The target is a nuclear transport factor 2 family protein.

Target sequence: MTDTFTEYAPGMLPAPVLAYLDARDASRYSDATALFAADAVVFDDGKTYEGGDAIDAWIRESSTEYTYTSTRIGQELVDDDHAVVLVRLDGDFPGGTVTLRYGFELRDGRIDRLAITV

Starting minibinder sequence: SRPFTPAERRALRELQRIVREIARESPGLSASEIAERARERFRERARRDPELRAVYDRLSKSKFGMKFFLANAVSVLQ

Predicted starting complex, target first:
């Protein structure tokens, strides 16, 4: 089964995952960074960002190339420590719409790993 | 949304072709696995094609450009 997500519901996500997504949507960079474990890893677009300083820089990086909106359209909860969120981006980039998978791994109430994939 | 430039459209068509090739060669790969292999194969082809190389280089410097491009390309598997 390649499509295991359910339609997005705000109360279905683990609290750190929801807080992270809300912080990113509100451009609250320090709040978003604080949700990661000190030794956390982000994997995005073939690149790896390790630790709080690299992740904070990754979070604060903005692109003036595109303007877009994000819509959480689904989630899959693998277990208490693993969640996947499907996020649709709509914007002025070529093609206009893409959907990305945000895979979260949690440890001790913090994000230990985030992988953003197609 | 802005339209693809002619160079981008050509690059997207080549990337979509690569996606289909990988899907046929390796049935059962996820879209994410296909996308990563397609990125590498596209890079290899771009080495021999200045127009594709220019698109590849620009997308690789962008925070969102390459992953959006790949996401568009794998949609042909639907």
């Amino acid at each position: 089964m390649t499509d295991t997500f359910t339609e997005y519901a705000p109360g279905m996500l683990p609290a750190p995952v929801l807080a992270y997504l809300d912080a990113r949507d509100a451009s609250r960079y320090s709040d978003a960074t604080a949700l990661f474990a000190a030794d956390a890893v982000v994997f995005d677009d073939g690149k790896t960002y390790e630790g709080g300083d690299a992740i904070d820089a990754w979070i604060r990086e903005s692109s003036t190339e595109y303007t877009y909106t994000s819509t959480r359209i689904g989630q899959e909860l693998v277990d208490d420590d693993h969640a996947v969120v499907l996020v649709r981006l709509d914007g002025d980039f070529p093609g206009g719409t893409v959907t990305l998978r945000y895979g979260f791994e949690l440890r001790d109430g913090r994000i230990d790993r985030l992988a953003i994939t197609v | 949304s802005r339209p693809f430039t002619p160079a981008e459209r050509r690059a997207l068509r080549e990337l979509q072709r690569i996606v289909r090739e990988i899907a046929r060669e390796s049935p059962g790969l996820s879209a994410s696995e296909i996308a990563e292999r397609a990125r590498e194969r596209f890079r290899e082809r771009a080495r021999r094609d200045p127009e594709l190389r220019a698109v590849y280089d620009r997308l690789s410097k962008s925070k969102f450009g390459m992953k959006f491009f790949l996401a568009n390309a794998v949609s042909v598997l639907q």

All structures and outcomes described here were predicted by computer, and none was measured in an experiment.

## Trial 1: F4L/R39A

In the starting binder, loop residue F4 rested against target P94 and G95, while R39 in helix 2 formed a salt bridge with target D45. The double mutation F4L/R39A was modeled, and it appeared to impair binding, so the starting design remained the parent. L4 reached only P94, and A39 made no stable contact. Either shortened side chain could have caused the loss.

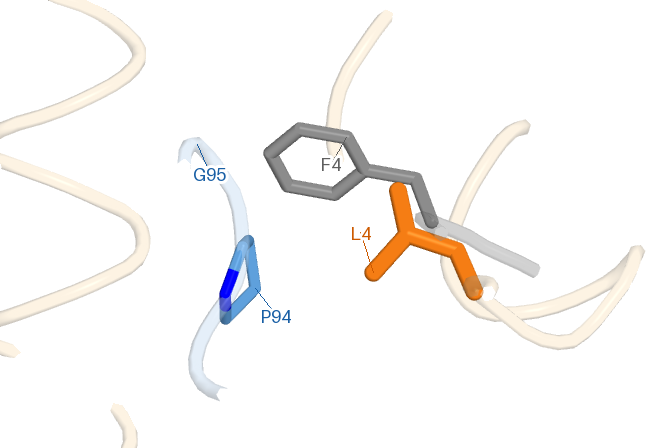
F4L is shown beside target P94 and G95, with the old side chain in gray, the new one in orange and target residues in blue. Here and below, any dashes link polar atoms that lie close in one sampled model; the text counts only contacts that most of the models share.

## Trial 2: E8M/F64V

E8M/F64V replaced binder E8, which grazed target P94 from helix 1, and loop residue F64, which lay against target Y66. This binder was predicted to bind more weakly than the parent. M8 met P94, and V64 touched target S62, E65 and Y66, but binder R2 lost its contact with P94. These contacts did not readily explain the decline.

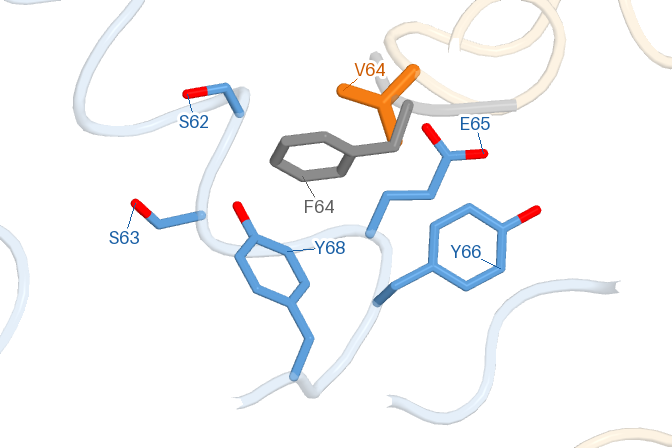
F64V is shown with target S62, E65 and Y66.

## Trial 3: F4Y/F64N

F4Y/F64N changed the binder's phenylalanines at target P94 and G95 and at target Y66, respectively. The pair was expected to raise affinity, and the variant became the parent. Y4 kept both neighbors, while N64 stayed against Y66 and hydrogen-bonded to target E65 through both backbone and side chain. A small polar amide plausibly suited this acidic neighbor, although its effect could not be separated from that of Y4.

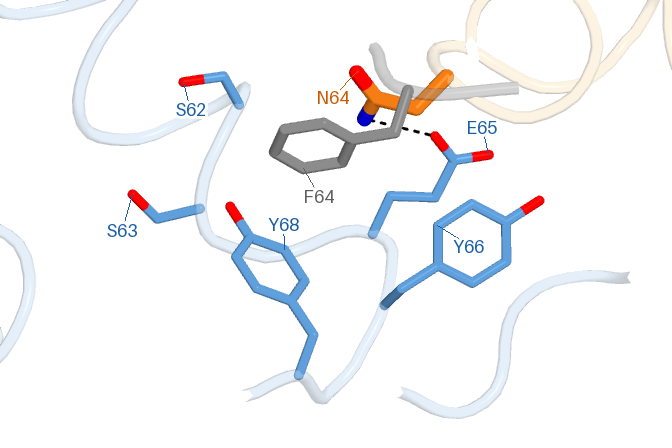
F64N is shown near target E65, Y66 and Y68.

## Trial 4: N72M

Binder N72, in helix 4, hydrogen-bonded to the backbone of target T97 and touched V98. When introduced into the parent, N72M improved predicted binding and was carried forward. M72 settled against target G95, where the absence of a side chain may have let flexible methionine lie close to the backbone. Changes elsewhere may also have helped: binder R58 gained a salt bridge to target E65, and the backbone of binder S60 bonded to target K47.

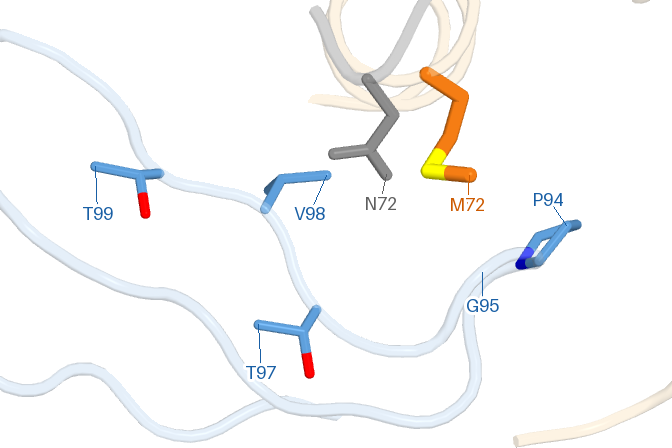
N72M is shown with target G95, T97 and V98.

## Trial 5: E8I/S32F

Binder E8 sat near the like charge of target E65, and S32 in helix 2 hydrogen-bonded to target T117 and the backbone of V118. The variant E8I/S32F gave a large loss in predicted affinity. I8 had no lasting contact, while F32 pressed against target L86, T99, R101 and V118. The bulky ring could not replace serine's hydrogen bonds and may have displaced its helix, since binder R39 lost its salt bridge to target D45. I8 may also have contributed.

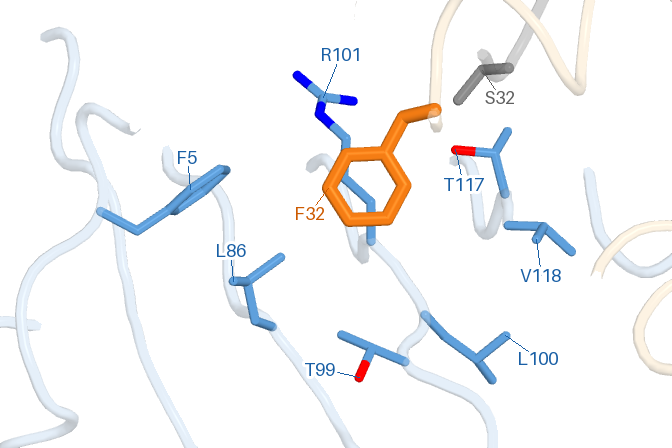
S32F is shown among target L86, T99, R101, T117 and V118.

## Trial 6: K63M

Binder loop residue K63 hydrogen-bonded to the backbones of target W58 and E61 and contacted S63, though it lay near the positive target R24. K63M was modeled, and it appeared to weaken binding. M63 lay against target Y49, W58, E61 and S62. These contacts probably failed to repay the hydrogen bonds that the lysine's amino group had supplied.

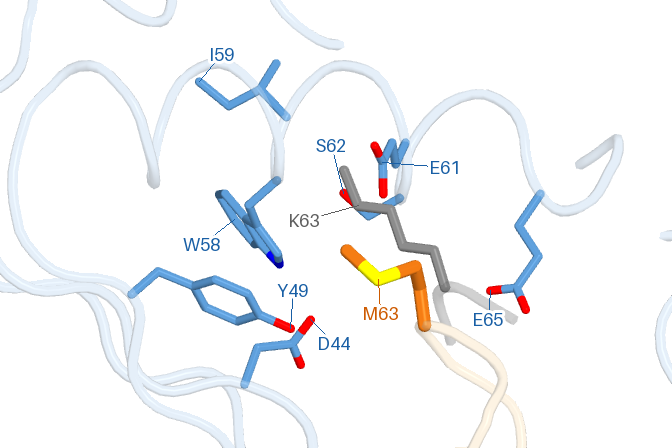
K63M is shown with target Y49, W58, E61 and S62.

## Trial 7: G65F

G65F placed a ring on a binder glycine in helix 4 whose backbone hydrogen-bonded to target D45. This binder was predicted to bind far more weakly than the parent. No reliable bound structure emerged, so new contacts could not be assigned. The position may have lacked room for a ring, or required a backbone conformation that glycine adopts more easily than other residues.

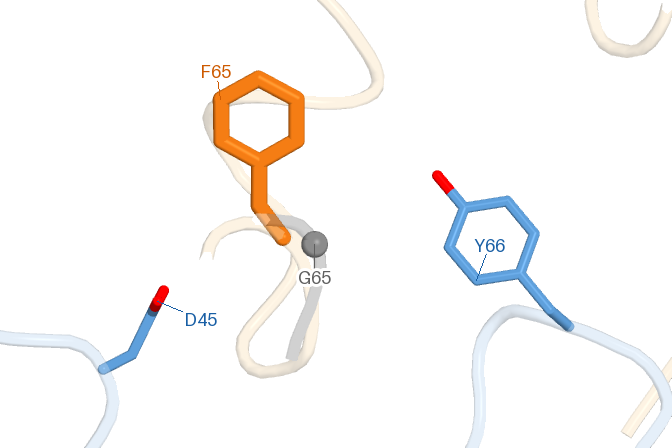
G65F is shown with target D45 and Y66.

## Trial 8: R2Q

R2, in the binder's N-terminal loop, rested on target Y66 in this parent. R2Q was expected to lower affinity. Q2 only brushed target residues D92 through G95, and binder F69 lost contact with target P94. The shorter, neutral glutamine perhaps lacked the reach or charge needed to hold the loop against the target.

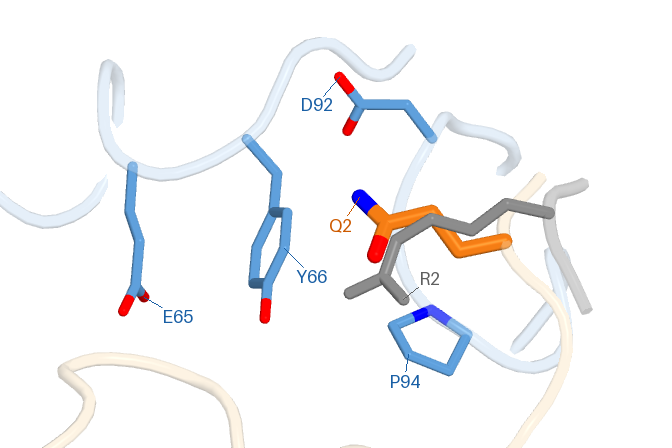
R2Q is shown near target Y66, D92 and P94.

## Trial 9: R2Y/L70F

R2Y/L70F altered the same binder arginine at target Y66, together with L70 in helix 4, which scarcely reached target V118. When introduced into the parent, the pair severely impaired predicted binding. Y2 moved to target P94, and F70 remained marginal. Binder A35 lost target V118, and binder R39 lost some contacts with target D45, suggesting that one or both mutations had disturbed the seating of helix 2.

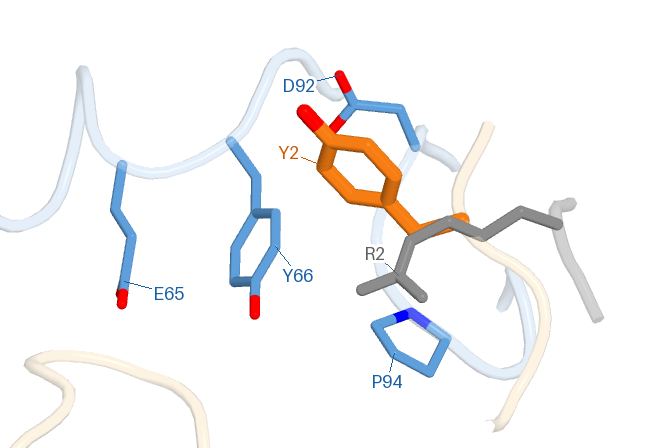
R2Y is shown with target E65, Y66, D92 and P94.

## Trial 10: R39K/L59F

Binder R39 held target D45 by a salt bridge and a hydrogen bond and touched G46, while L59 in helix 3 lay against target Y66. For R39K/L59F, the prediction was a large loss of affinity. K39 made no stable contact, F59 shifted to target P94, and the links from binder R58 and S60 to target E65 and K47 disappeared. Losing polar anchors on both helices was a likely cause, but neither mutation was tested alone.

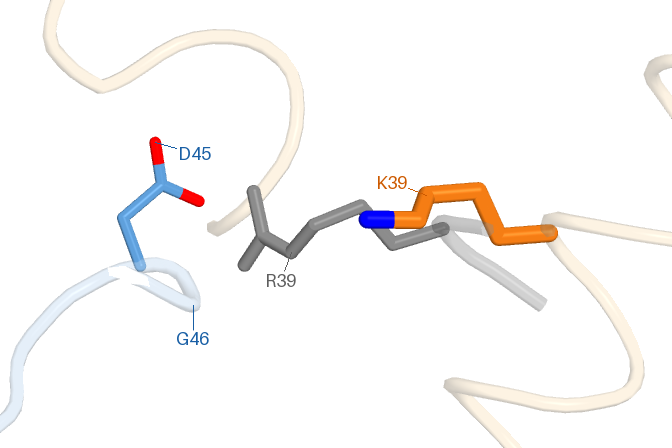
R39K is shown beside target D45 and G46.

## Trial 11: M72I/Q78K

Binder M72 lay on target G95, whereas the C-terminal Q78 had no persistent partner. M72I/Q78K was modeled, and it appeared to impair binding. I72 only skimmed target P94, G95 and V98, and K78 remained unengaged. The shorter, branched isoleucine probably fitted this surface less well than methionine, although an effect of the added terminal charge could not be excluded.

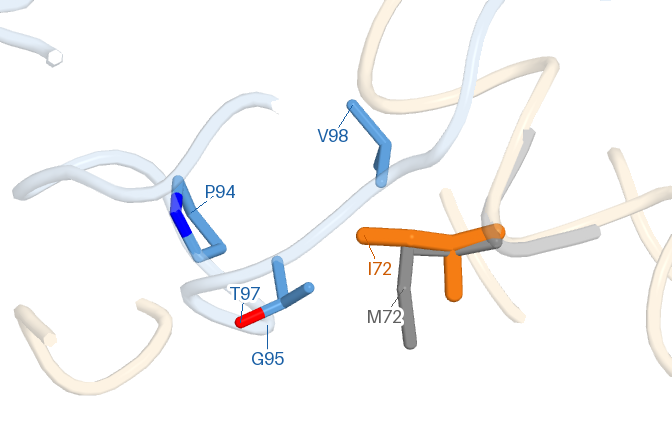
M72I is shown with target P94, G95 and V98.

## Trial 12: L59M/K63E

L59M/K63E replaced the binder leucine at target Y66 and reversed the charge of the lysine bonded to the backbones of target W58 and E61. This binder was computed to bind much more weakly than the parent. M59 made only glancing contact with target E65 and Y66. E63 lost the hydrogen bonds and sat near the acidic target D44 and E61. Repulsion was a likely penalty, possibly compounded by looser packing at position 59.

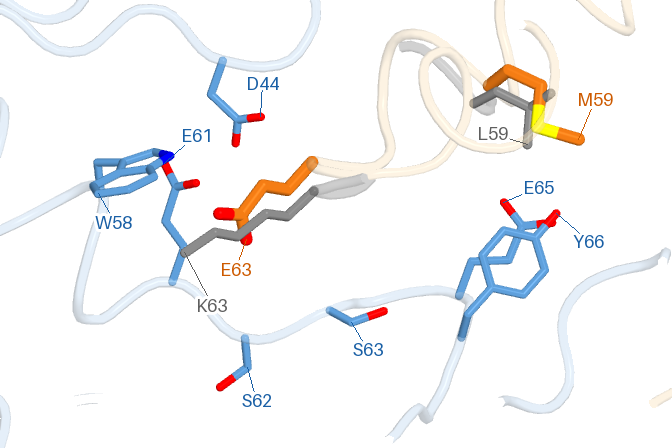
L59M/K63E is shown with target D44, E61, E65 and Y66.

## Trial 13: K63P

K63P removed the same binder lysine, which contacted target W58, E61 and S63. The mutation was expected to raise affinity, and it entered the parent. P63 nestled against target E61 and E65, while binder S1, R2 and Y4 gained contacts with target D92, P94 and G95, respectively. Methionine had also removed the charge, without benefit, so the gain more plausibly came from proline restricting the loop to a favorable shape.

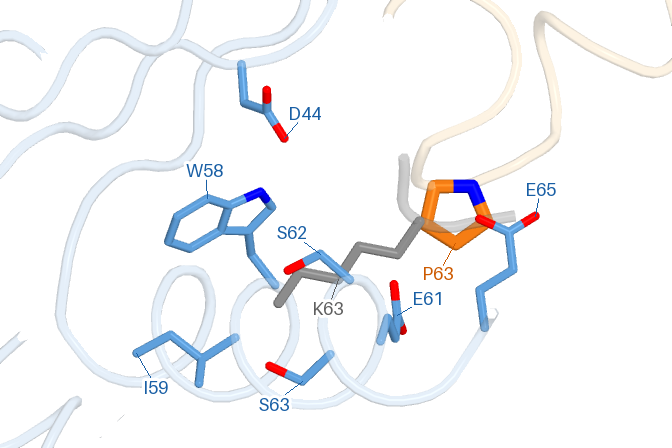
K63P is shown near target W58, E61 and E65.

## Trial 14: R39K/S75R

Binder R39 still bonded to target D45, while S75 in helix 4 had no regular contact. When introduced together, R39K/S75R improved predicted binding, and both mutations were kept. K39 preserved the salt bridge and the hydrogen bond to the D45 backbone, and R75 just reached target T97. Binder M66 and K67 gained packing against target D45 and I116, respectively, which may have helped. The contrast with trial 10 suggested that the fate of R39K depended on its partner mutation or the parent.

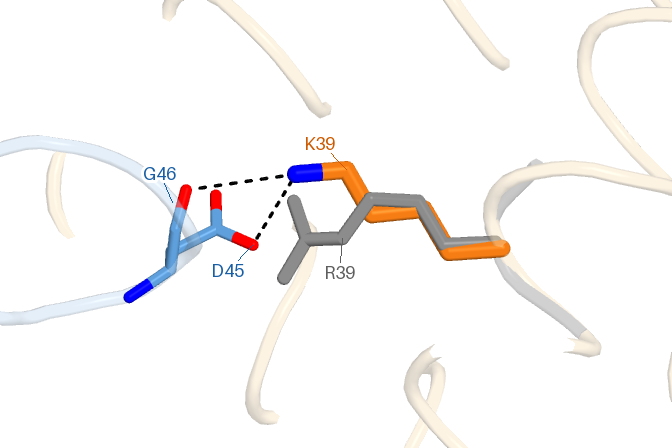
R39K is shown with target D45 and G46.

## Trial 15: P63R

Binder P63 sat against target E61 and E65. The variant P63R gave a steep loss in predicted affinity. R63 formed a salt bridge with E61, but binder K39 lost its bonds to target D45, and binder S60 lost its bond to target K47. Releasing the proline's constraint while adding a long side chain may have shifted the binder, so that a good local charge pair cost anchors elsewhere.

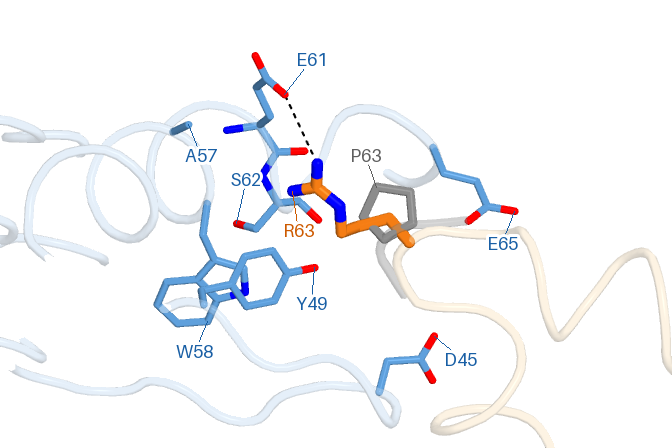
P63R is shown with target D45, E61 and E65.

## Trial 16: R2W

In this parent, binder R2 leaned on target P94. R2W was modeled, and it appeared to weaken binding. W2 touched both target D92 and P94, so the contacts alone did not explain the result. Since glutamine had also fared worse, as had tyrosine in a double mutant, arginine's positive charge may have been useful near this acidic surface.

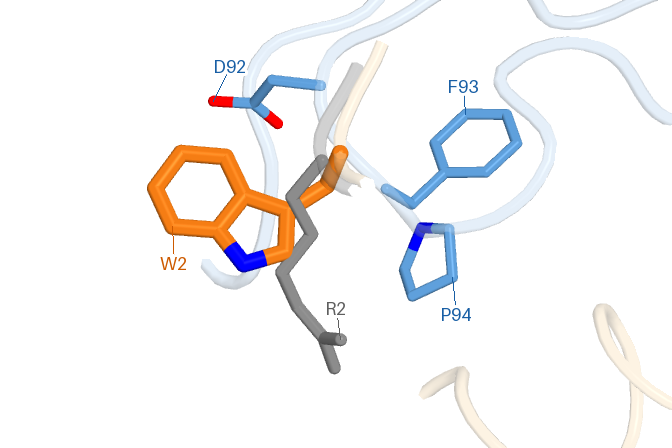
R2W is shown beside target D92, F93 and P94.

## Trial 17: N64K/A71S

N64K/A71S changed binder N64, which hydrogen-bonded to target S62 and E65 and touched Y66, and A71 in helix 4, which fitted against target V98 and V118. This binder was predicted to bind far more weakly than the parent. K64 reached target Y68 but gave up the asparagine's side-chain bonds and approached the positive target R24. S71 bonded to the backbone of target T99, yet placed a polar hydroxyl beside the valines. Either mismatch could have been costly.

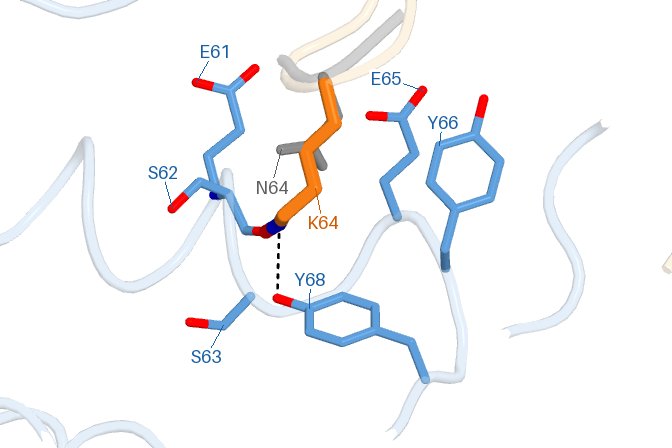
N64K is shown with target S62, E65, Y66 and Y68.

## Trial 18: A31L/F68M

Binder A31 in helix 2 grazed target V118, while F68 in helix 4 occupied a hydrophobic patch formed by target Y66, L89, F93, V98 and L100. A31L/F68M was expected to lower affinity. L31 remained peripheral, and M68 no longer reached L89 or L100. Incomplete filling by the slimmer methionine was the likelier explanation, although the mutations were not separated.

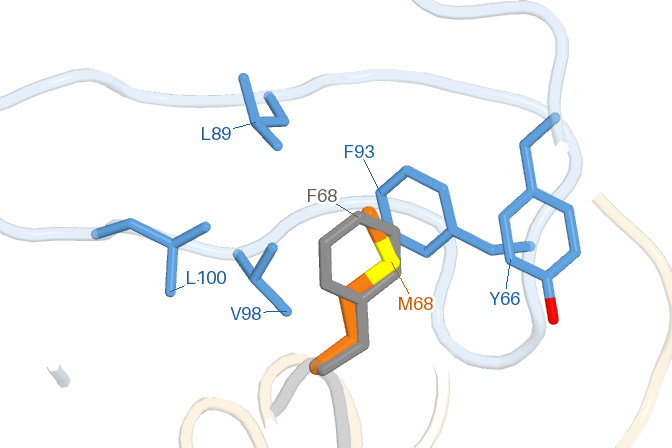
F68M is shown among target Y66, L89, F93, V98 and L100.

## Trial 19: R20E/P63F

Binder R20 in helix 1 had no stable target contact, and P63 touched target E61 and E65. When introduced into the parent, R20E/P63F greatly impaired predicted binding. F63 spread across target Y49, W58, E61 and S62, but the binder's own S62 lost its hydrogen bond to target E65. The results were again consistent with a loop that favored proline, though the charge reversal at position 20 may also have mattered.

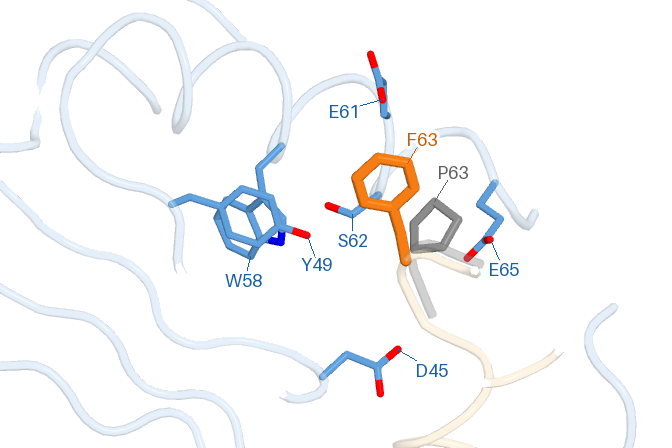
P63F is shown with target Y49, W58, E61 and S62.

## The final design and what the target favored

The best design was the parent established in trial 14. It carried F4Y/R39K/K63P/F64N/N72M/S75R and was predicted to bind far more strongly than the starting binder.

Final sequence: SRPYTPAERRALRELQRIVREIARESPGLSASEIAERAKERFRERARRDPELRAVYDRLSKSPNGMKFFLAMAVRVLQ

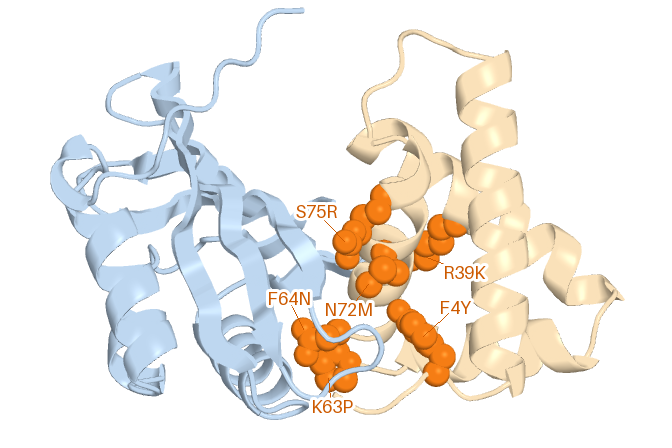
The final complex is shown with the target in pale blue, the binder in pale orange and the side chains that differ from the start as orange spheres.

The predictions favored a hydrophobic center on binder helix 4: an aromatic ring at 68 reaching target L89 and L100, a small nonpolar residue at 71 against target V98 and V118, and methionine at 72 over target G95. Around it, they favored polar anchors, with binder K39 and K67 paired to target D45 and D44, and binder S32 bonded to the backbone of target V118. The preferred binder loops placed P63 and N64 along target E61 to Y66, and R2 and Y4 at target P94.

The predictions disfavored a bulky replacement for binder G65, neutral substitutes for R2, and long, aromatic or acidic side chains at 63. Double mutants also cautioned, less conclusively, against bulk at binder position 32, lysine at 64 and replacement of L59. Added local contacts often came with weaker predicted binding, particularly when established hydrogen bonds and salt bridges were lost in exchange.